Client: The target is a mannose-6-phosphate isomerase-like protein of the cupin superfamily.

Target sequence: MRKLSFADLDTGDQGPRFTNVLPGHVTDRGGFRIYPEPGHRTHDGPGRHTHPIPEVFYIVQGQGEIEIEGEVVDKFEAGEAILIEPEEDHHLISRGEGPLAFVWMHLEPVE

Starting minibinder sequence: MTRSERYYERIMEAAREVDRLFEEFEKDGISREDRNEAVEELFQTFIELEAYAEEIGISFSKLI

The two are predicted to dock like this:
Amino acid sequence: MRKLSFADLDTGDQGPRFTNVLPGHVTDRGGFRIYPEPGHRTHDGPGRHTHPIPEVFYIVQGQGEIEIEGEVVDKFEAGEAILIEPEEDHHLISRGEGPLAFVWMHLEPVE
Amino acid sequence: MTRSERYYERIMEAAREVDRLFEEFEKDGISREDRNEAVEELFQTFIELEAYAEEIGISFSKLI
């Protein structure tokens, strides 16, 4: 897991380009999610949530914690991106008083 | 309408556009390069919305 901010996206004279920091090409799997309840945990339950391909979350609204392999490893807020490695067990937990909203995208590796 | 309400409406409009965009990506003939550029345009839209929130002094982490 890696978290990115605006400073991480500013790579010089051409300004920030989100796609330059992605570990692969955007696939046809993605969308927008909004969870209005405080404390919402994505894919909640006793099981793992994994997949064999990378994923990126871009946080549009709210703040929270990122859980990797059952442990909180970082916090996030709106304006930040979270990169998930293949097979990482991951859950986002809403910790604000308002909604958690994000874009999610599955990636395929760059050669 | 308040500035916060206007900002929220802009976010929800952008969110609906994200879902439409990925529906379009499922269609034949869309290249990897075109998907990457379309996502870049979405990202620029969210950057502009975040800059607007900062300009008007609202916390986008607490909005609604």

Consultant: All structures and effects on binding here come from computation, not experiment.

Client: The binder's Glu26, in helix 1, rests on target Asp28 and forms a salt bridge with target Arg29. After Glu26Arg, how well does this binder bind?

Consultant: About as well as before, by prediction, so the starting design stays. Arg26 loses the salt bridge but still touches target Asp28 and hydrogen-bonds to its backbone, which may be an even trade.

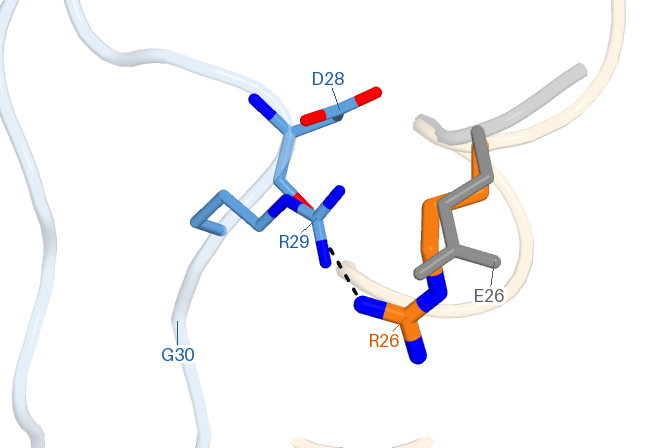
Glu26Arg, with the old side chain gray, the new one orange, and target Asp28, Arg29 and Gly30 blue. The close-ups each come from a single predicted structure, whose polar contacts are dashed; the text counts only contacts that most of the models share.

Client: In binder helix 2, Val39 touches target Val26 and Met105, Phe43 touches target Leu9, Phe18 and Tyr58, and Glu50 hydrogen-bonds to target Tyr58 and the Gly79 backbone. Explain briefly how Val39Asn/Phe43Met/Glu50Asn changes binding.

Consultant: It erodes predicted binding and is dropped. Asn39 hydrogen-bonds to target Thr27, Met43 meets target Phe18, Tyr58 and Val103, and Asn50 bonds to the target's Val60 backbone. Adding an amide and removing a ring may suit this greasy patch poorly, though no single change can be blamed.

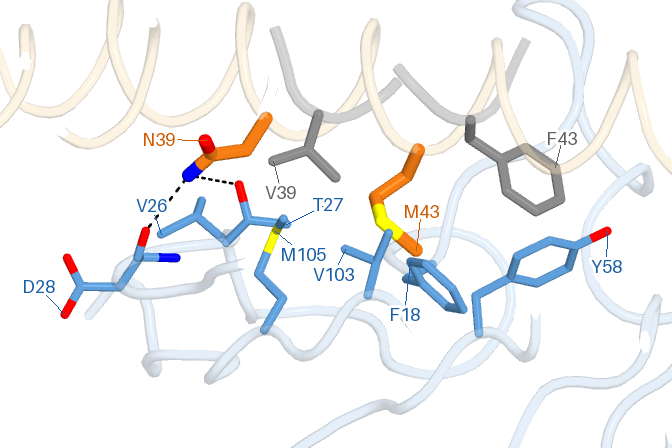
Phe43Met and Val39Asn with target Phe18, Val26, Thr27, Tyr58, Val103 and Met105.

Client: Val18, in binder helix 1, sits against target Gly31, Phe32 and Val103. Does Val18Trp improve complementarity?

Consultant: No, modelled binding is essentially unchanged, and valine stays. The larger ring reaches target Phe18 and Met105 but leaves Phe32, so the gains and the loss plausibly cancel.

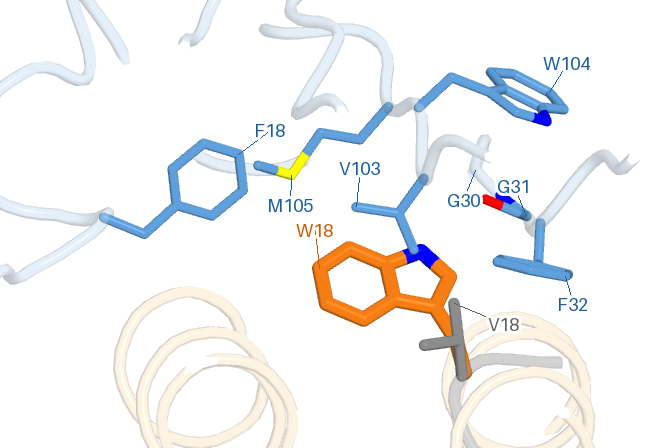
Val18Trp with target Phe18, Gly31, Phe32, Val103 and Met105.

Client: Arg32, in binder helix 2, leans on target His25 and forms a salt bridge with target Glu108. What does Arg32Val do to the strength of the complex?

Consultant: Nothing notable is predicted, so arginine stays. Valine keeps the contact with target His25 without the salt bridge, suggesting that this charge pair contributes little.

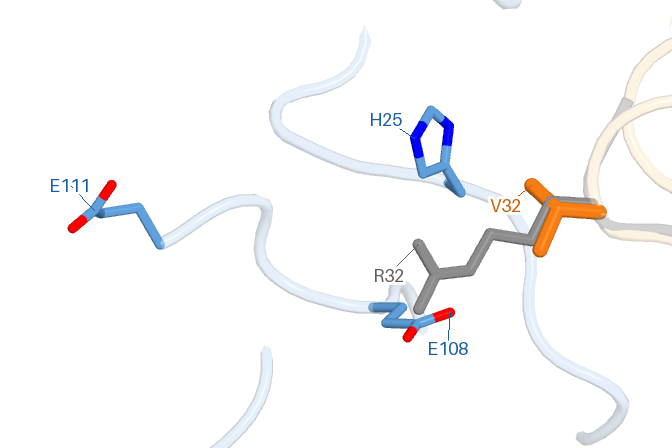
Arg32Val with target His25, Glu108 and Glu111.

Client: Gln44, in binder helix 2, hydrogen-bonds to the backbone of target Pro16. How well does the binder bind after Gln44Leu?

Consultant: Better than before, by prediction, making this the best design so far. Leu44 only grazes target Arg17, which hardly explains the gain. The benefit may be indirect: although several salt bridges disappear, binder Glu40 now bonds to the target's Arg17 backbone, and binder Phe25 and Asn36 settle against target Val26 and Phe18, respectively.

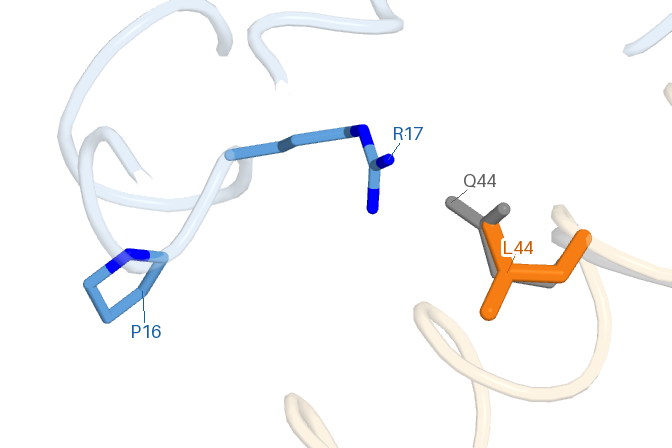
Gln44Leu with target Pro16 and Arg17.

Client: With Leu44 carried forward, binder Ala15 in helix 1 touches target Phe32, Glu26 touches target Asp28, and Glu50 now just skims target Phe6 and Gly79. How does Ala15Glu/Glu26Asp/Glu50Asp change binding?

Consultant: It sharply erodes predicted binding and is discarded. The variant cannot be placed reliably on the target, so its contacts are unknown. A carboxylate crowding the ring of target Phe32 is one possible cause.

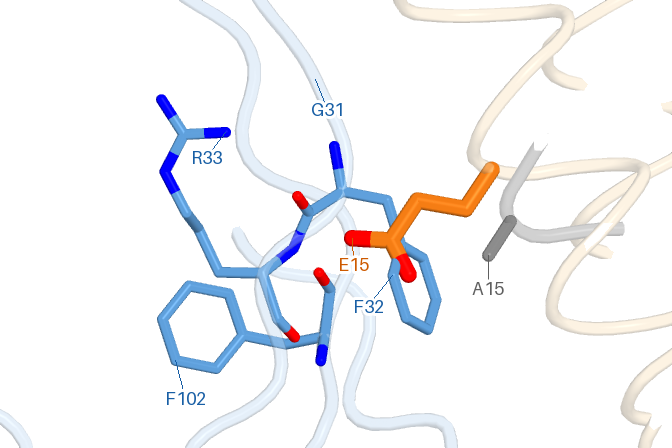
Ala15Glu, overlaid on the earlier design's pose, with target Gly31, Phe32, Arg33 and Phe102.

Client: Binder Asp19 bonds to the target's Phe32 backbone, and Phe22, also in helix 1, covers target Val26, Asp28 through Gly30, and Met105. Glu40 in helix 2 lies along target Pro16 through Phe18, bonding to that loop's backbone. Does Asp19Gln/Phe22Tyr/Glu40Asp improve the fit?

Consultant: No, computed binding is about the same, and the variant is not kept. Gln19 preserves the backbone bond, Tyr22 adds a hydrogen bond to target Thr27, and Asp40 bonds to target Phe18 and Thr19. Each replacement seems able to do much of its predecessor's job.

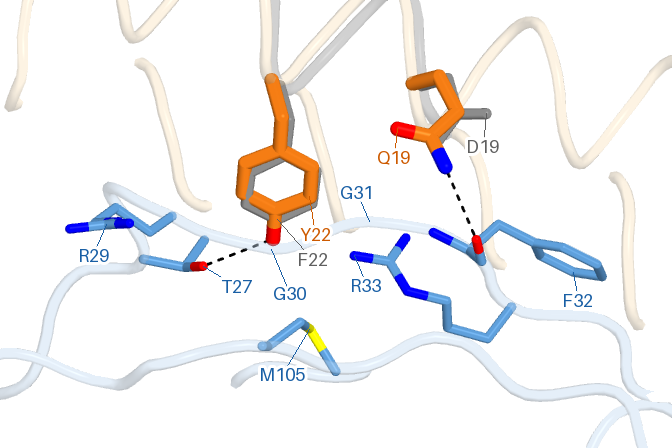
Phe22Tyr and Asp19Gln with target Thr27, Arg29, Gly30, Phe32 and Met105.

Client: Binder Ile11 in helix 1 contacts target Val60, Glu40 holds that same target loop, and Leu44 brushes target Arg17. What does Ile11His/Glu40Gln/Leu44Val do to the complex?

Consultant: It weakens it greatly in the prediction and is set aside. The binder shifts, leaving His11 scarcely touching target Val60, Gln40 just reaching target Gly15, and Val44 without a lasting partner. Losing the backbone bonds to the loop may matter, but the three effects cannot be separated.

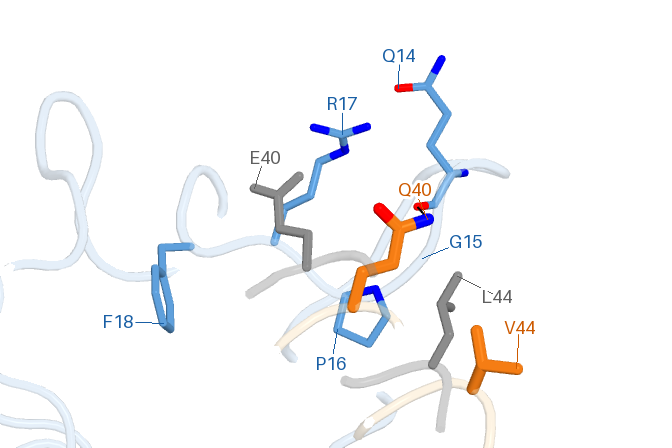
Glu40Gln and Leu44Val with target Gly15, Pro16, Arg17 and Phe18.

Client: Asn36, in binder helix 2, touches target Phe18 and hydrogen-bonds to target His25 and the Val26 backbone. After Asn36Ala, how well does it bind?

Consultant: Far less well, by prediction, so asparagine stays. Alanine touches target Val26, but its methyl group cannot form hydrogen bonds, which likely explains the loss.

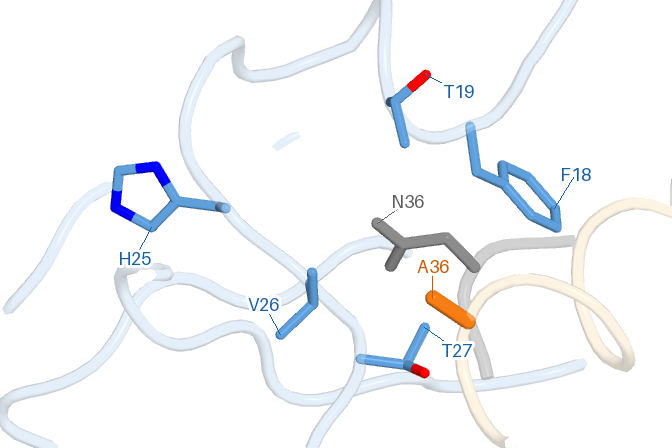
Asn36Ala with target Phe18, His25, Val26 and Thr27.

Client: In the Leu44 design, binder Glu26 rests on target Asp28 with no salt bridge. How does Glu26Arg change binding here?

Consultant: It leaves predicted binding about as is, and glutamate stays. Arg26 again bonds to the target's Asp28 backbone, while binder Glu40 loses its bond to target Phe18. The sign of the charge at binder position 26 seems to matter little.

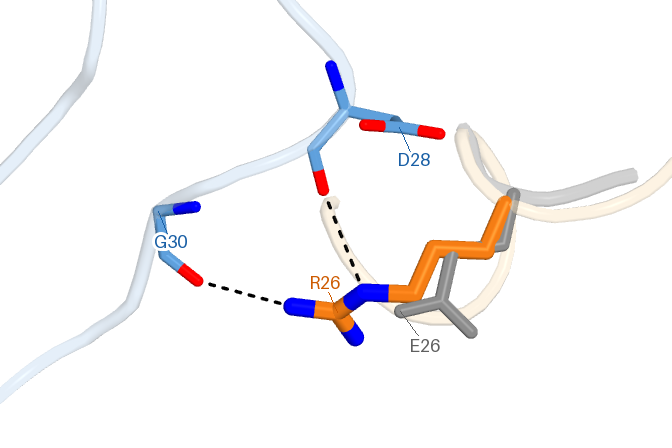
Glu26Arg with target Asp28 and Gly30.

Client: Ser61, in the binder's tail loop, lightly touches target Gln61 and Gly62. Does Ser61Asn improve complementarity?

Consultant: No, modelled binding worsens, and the variant is dropped. Asn61 merely skims target Gly62 and Gln63, while binder Phe25 and Arg35 stop packing against target Val26. The amide apparently gains too little in this pose to offset losses elsewhere.

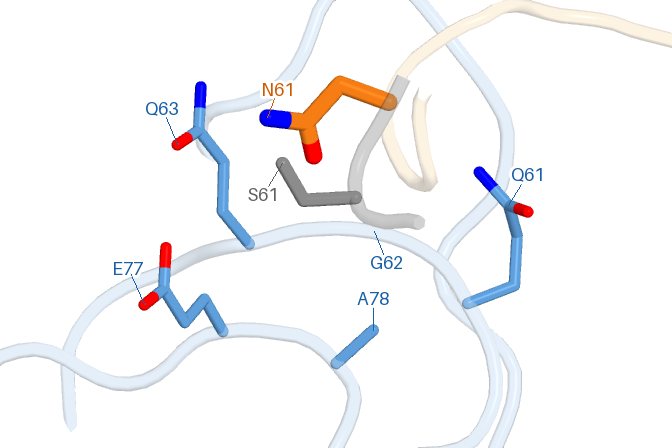
Ser61Asn with target Gln61, Gly62 and Gln63.

Client: Binder Asp19 bonds to the target's Phe32 backbone. In helix 2, Glu33 grazes target His25 and Ile47 rests on target Phe6. What does Asp19Gly/Glu33Gln/Ile47Trp do to the strength of the complex?

Consultant: It is predicted to weaken it severely, so none is kept. Trp47 touches target Phe6 and Pro16, but Gly19 and Gln33 hold nothing consistently. Glycine removes a hydrogen bond and may loosen the helix, though the bulky tryptophan could also contribute.

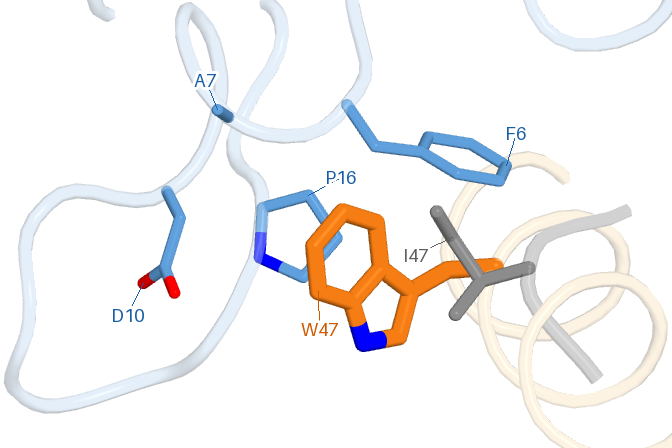
Ile47Trp with target Phe6, Ala7, Asp10 and Pro16.

Client: Binder Val39 nestles among target Phe18, Val26 and Met105. How well does the binder bind after Val39Leu?

Consultant: Much less well, by prediction, so valine stays. Leucine touches target Phe18 and Thr27 but loses Val26 and Met105, and binder Phe22 and Phe25 also come away from target Val26. Both side chains are hydrophobic, so size and shape are the likely problem.

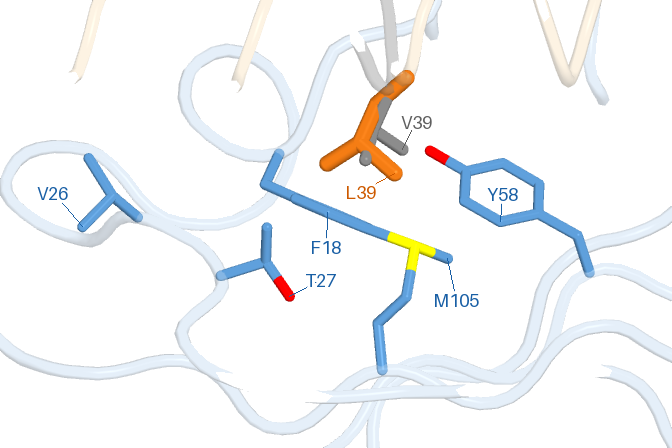
Val39Leu with target Phe18, Val26, Thr27 and Met105.

Client: Binder Phe22 covers the target's loop around Asp28 and also Met105, Arg32 engages target His25 and Glu108, and Asn36 bonds to target His25 and Val26. Explain how Phe22Val/Arg32Gln/Asn36Tyr changes binding.

Consultant: It erodes computed binding heavily and is discarded. No trustworthy bound arrangement emerges. Given the alanine result, replacing Asn36 is a reasonable suspect, and removing the Phe22 ring may add to the cost.

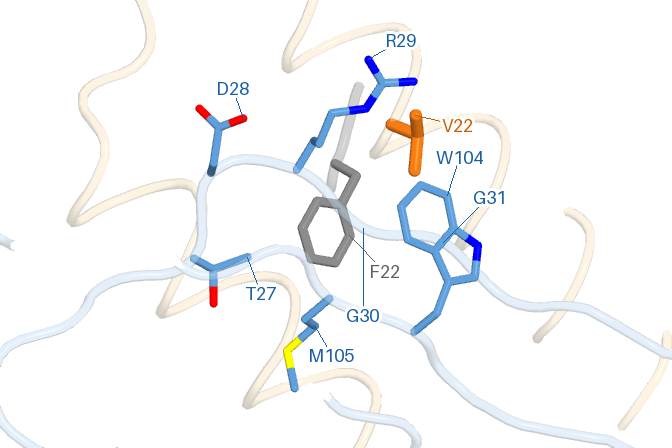
Phe22Val with target Asp28, Arg29, Gly30 and Met105.

Client: Binder Asp19 bonds to target Phe32, Glu26 meets target Asp28, and Glu50 brushes target Phe6 and Gly79. Does Asp19Glu/Glu26Asp/Glu50Val improve the fit?

Consultant: No, predicted binding worsens greatly, and the Leu44 design stands. The binder's placement is too uncertain for contacts to explain why. Glu26Asp also appears in an earlier variant that fares as badly, but neither isolates it.

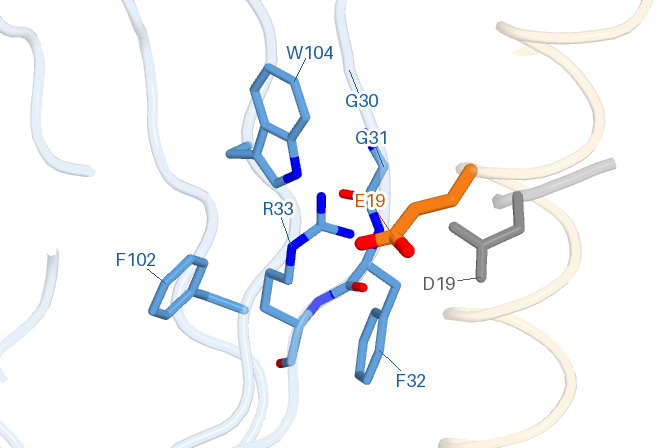
Asp19Glu, overlaid on the earlier design's pose, with target Gly31, Phe32, Arg33 and Trp104.

Client: Binder Ala15 lies against target Phe32, Glu50 skims target Phe6 and Gly79, and Ser61 grazes target Gln61 and Gly62. What does Ala15Gly/Glu50Arg/Ser61Asn do to the complex?

Consultant: It strengthens it in the prediction, and all three changes join Leu44 in the best design so far. Gly15 hardly touches target Phe32, while Arg50 bonds to the target's Val60 backbone and rests on its Ala78. Asn61 hydrogen-bonds to target Gln63 and Glu97, and its backbone pairs with that of target Glu97 and Gly98. Since Ser61Asn alone is unfavorable, one or both companions probably help the tail dock.

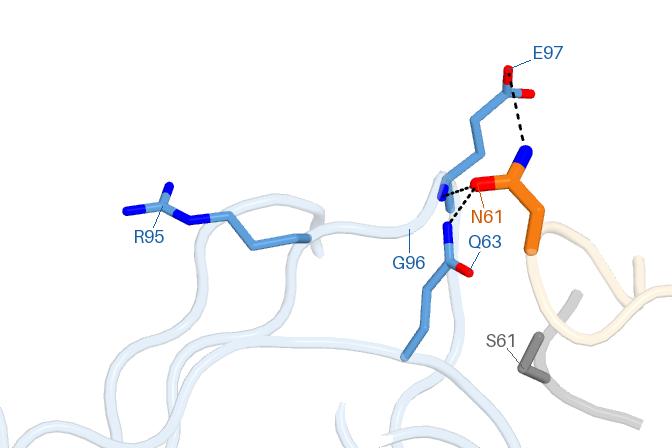
Ser61Asn, with the old binder overlaid on the new pose, beside target Gln63, Arg95, Gly96 and Glu97.

Client: In this design, binder Asn36 still touches target Phe18 and bonds to target His25 and Val26. After Asn36Ala, how well does it bind?

Consultant: Less well, by prediction, so asparagine stays again. Ala36 makes no persistent contact, and the docked tail apparently cannot make up for the missing hydrogen bonds.

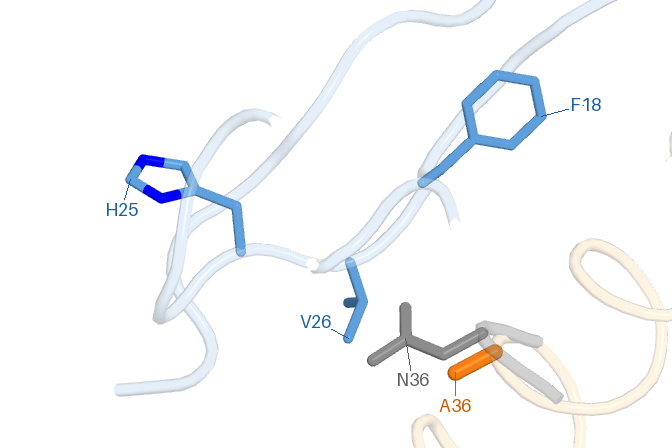
Asn36Ala with target Phe18, His25 and Val26.

Client: Glu48, in binder helix 2, has no regular partner on the target. How does Glu48Arg change binding?

Consultant: It erodes modelled binding and is dropped. Arg48 has no partner either, so direct contacts do not explain this. The charge reversal may act indirectly, as binder Val39 loses target Phe18 and binder Arg50 loses target Ala78.

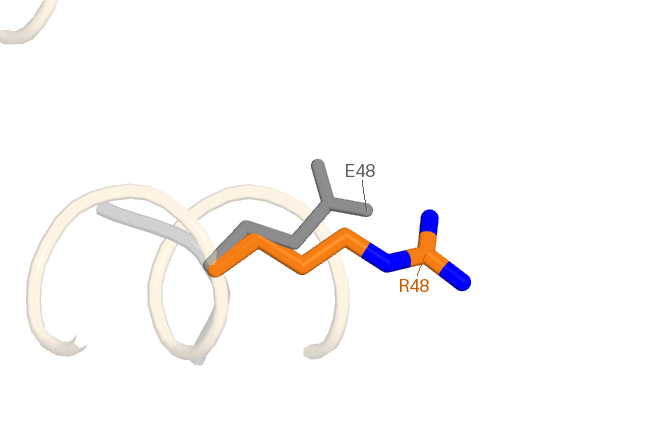
Glu48Arg, with no target residue close enough to be drawn.

Client: Binder Tyr8 in helix 1 rests on target Ile34. In the tail, Ile58 brushes target Gln61 and Lys62 forms a salt bridge with target Glu97. Does Tyr8Ile/Ile58Leu/Lys62Glu improve complementarity?

Consultant: No, predicted binding is far worse, and the variant is rejected. Ile8 and Leu58 lack stable contacts, Glu62 only grazes target Gln61, and binder Asn61 loses its backbone pairing with target Glu97. Repulsion between the two glutamates may dislodge the tail, though losing the tyrosine ring could matter too.

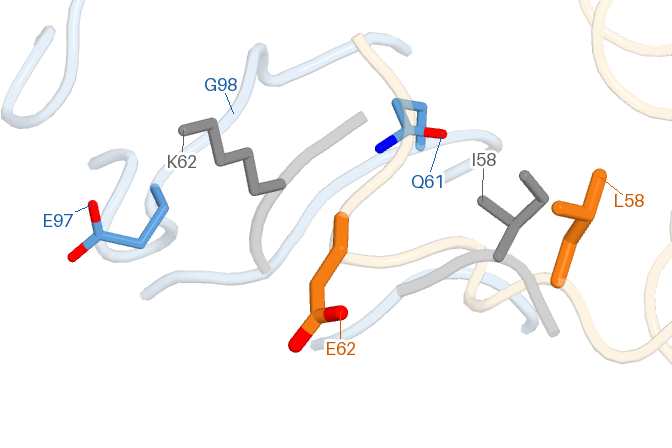
Lys62Glu and Ile58Leu with target Gln61, Glu97 and Gly98.

Client: Which design is best overall?

Consultant: The one carrying Ala15Gly/Gln44Leu/Glu50Arg/Ser61Asn. It is predicted to bind far better than the start, with a confidently modelled interface.

Final sequence: MTRSERYYERIMEAGREVDRLFEEFEKDGISREDRNEAVEELFLTFIELRAYAEEIGISFNKLI

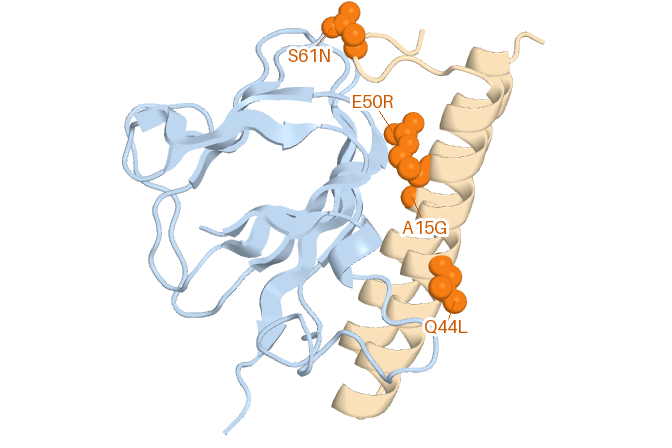
The whole final complex, with the target pale blue, the binder pale orange, and side chains that differ from the start as orange spheres.

Client: What does this target want from a binder?

Consultant: The predictions favor a hydrophobic core with hydrogen bonds to the target's backbone around it. Binder Ile11, Val18 and Phe46 together cover target Phe32, Val60 and Val103, binder Phe43 meets target Phe6, Leu9 and Tyr58, and binder Phe22 and Val39 share target Val26 and Met105. Binder position 18 has room for tryptophan and 22 appears to accept tyrosine, but 39 favors compact valine.

Among the binder's polar residues, Asn36 has the clearest support. Positions 19 and 40 appear to need side chains that bond to the target's backbone: aspartate or glutamine at 19, and an acid at 40. Leucine is favored at 44. The tail docks beside target Glu97 when Asn61 comes with Gly15 and Arg50, and Lys62 supplies a matching positive charge.

In the binder, the predictions argue against Asn36Ala, Val39Leu, Glu48Arg and Ser61Asn on its own. Less certainly, since they appear only alongside other changes, they also disfavor an acid at 15 or 62, glycine at 19, valine at 22, aspartate at 26 and glutamine at 40.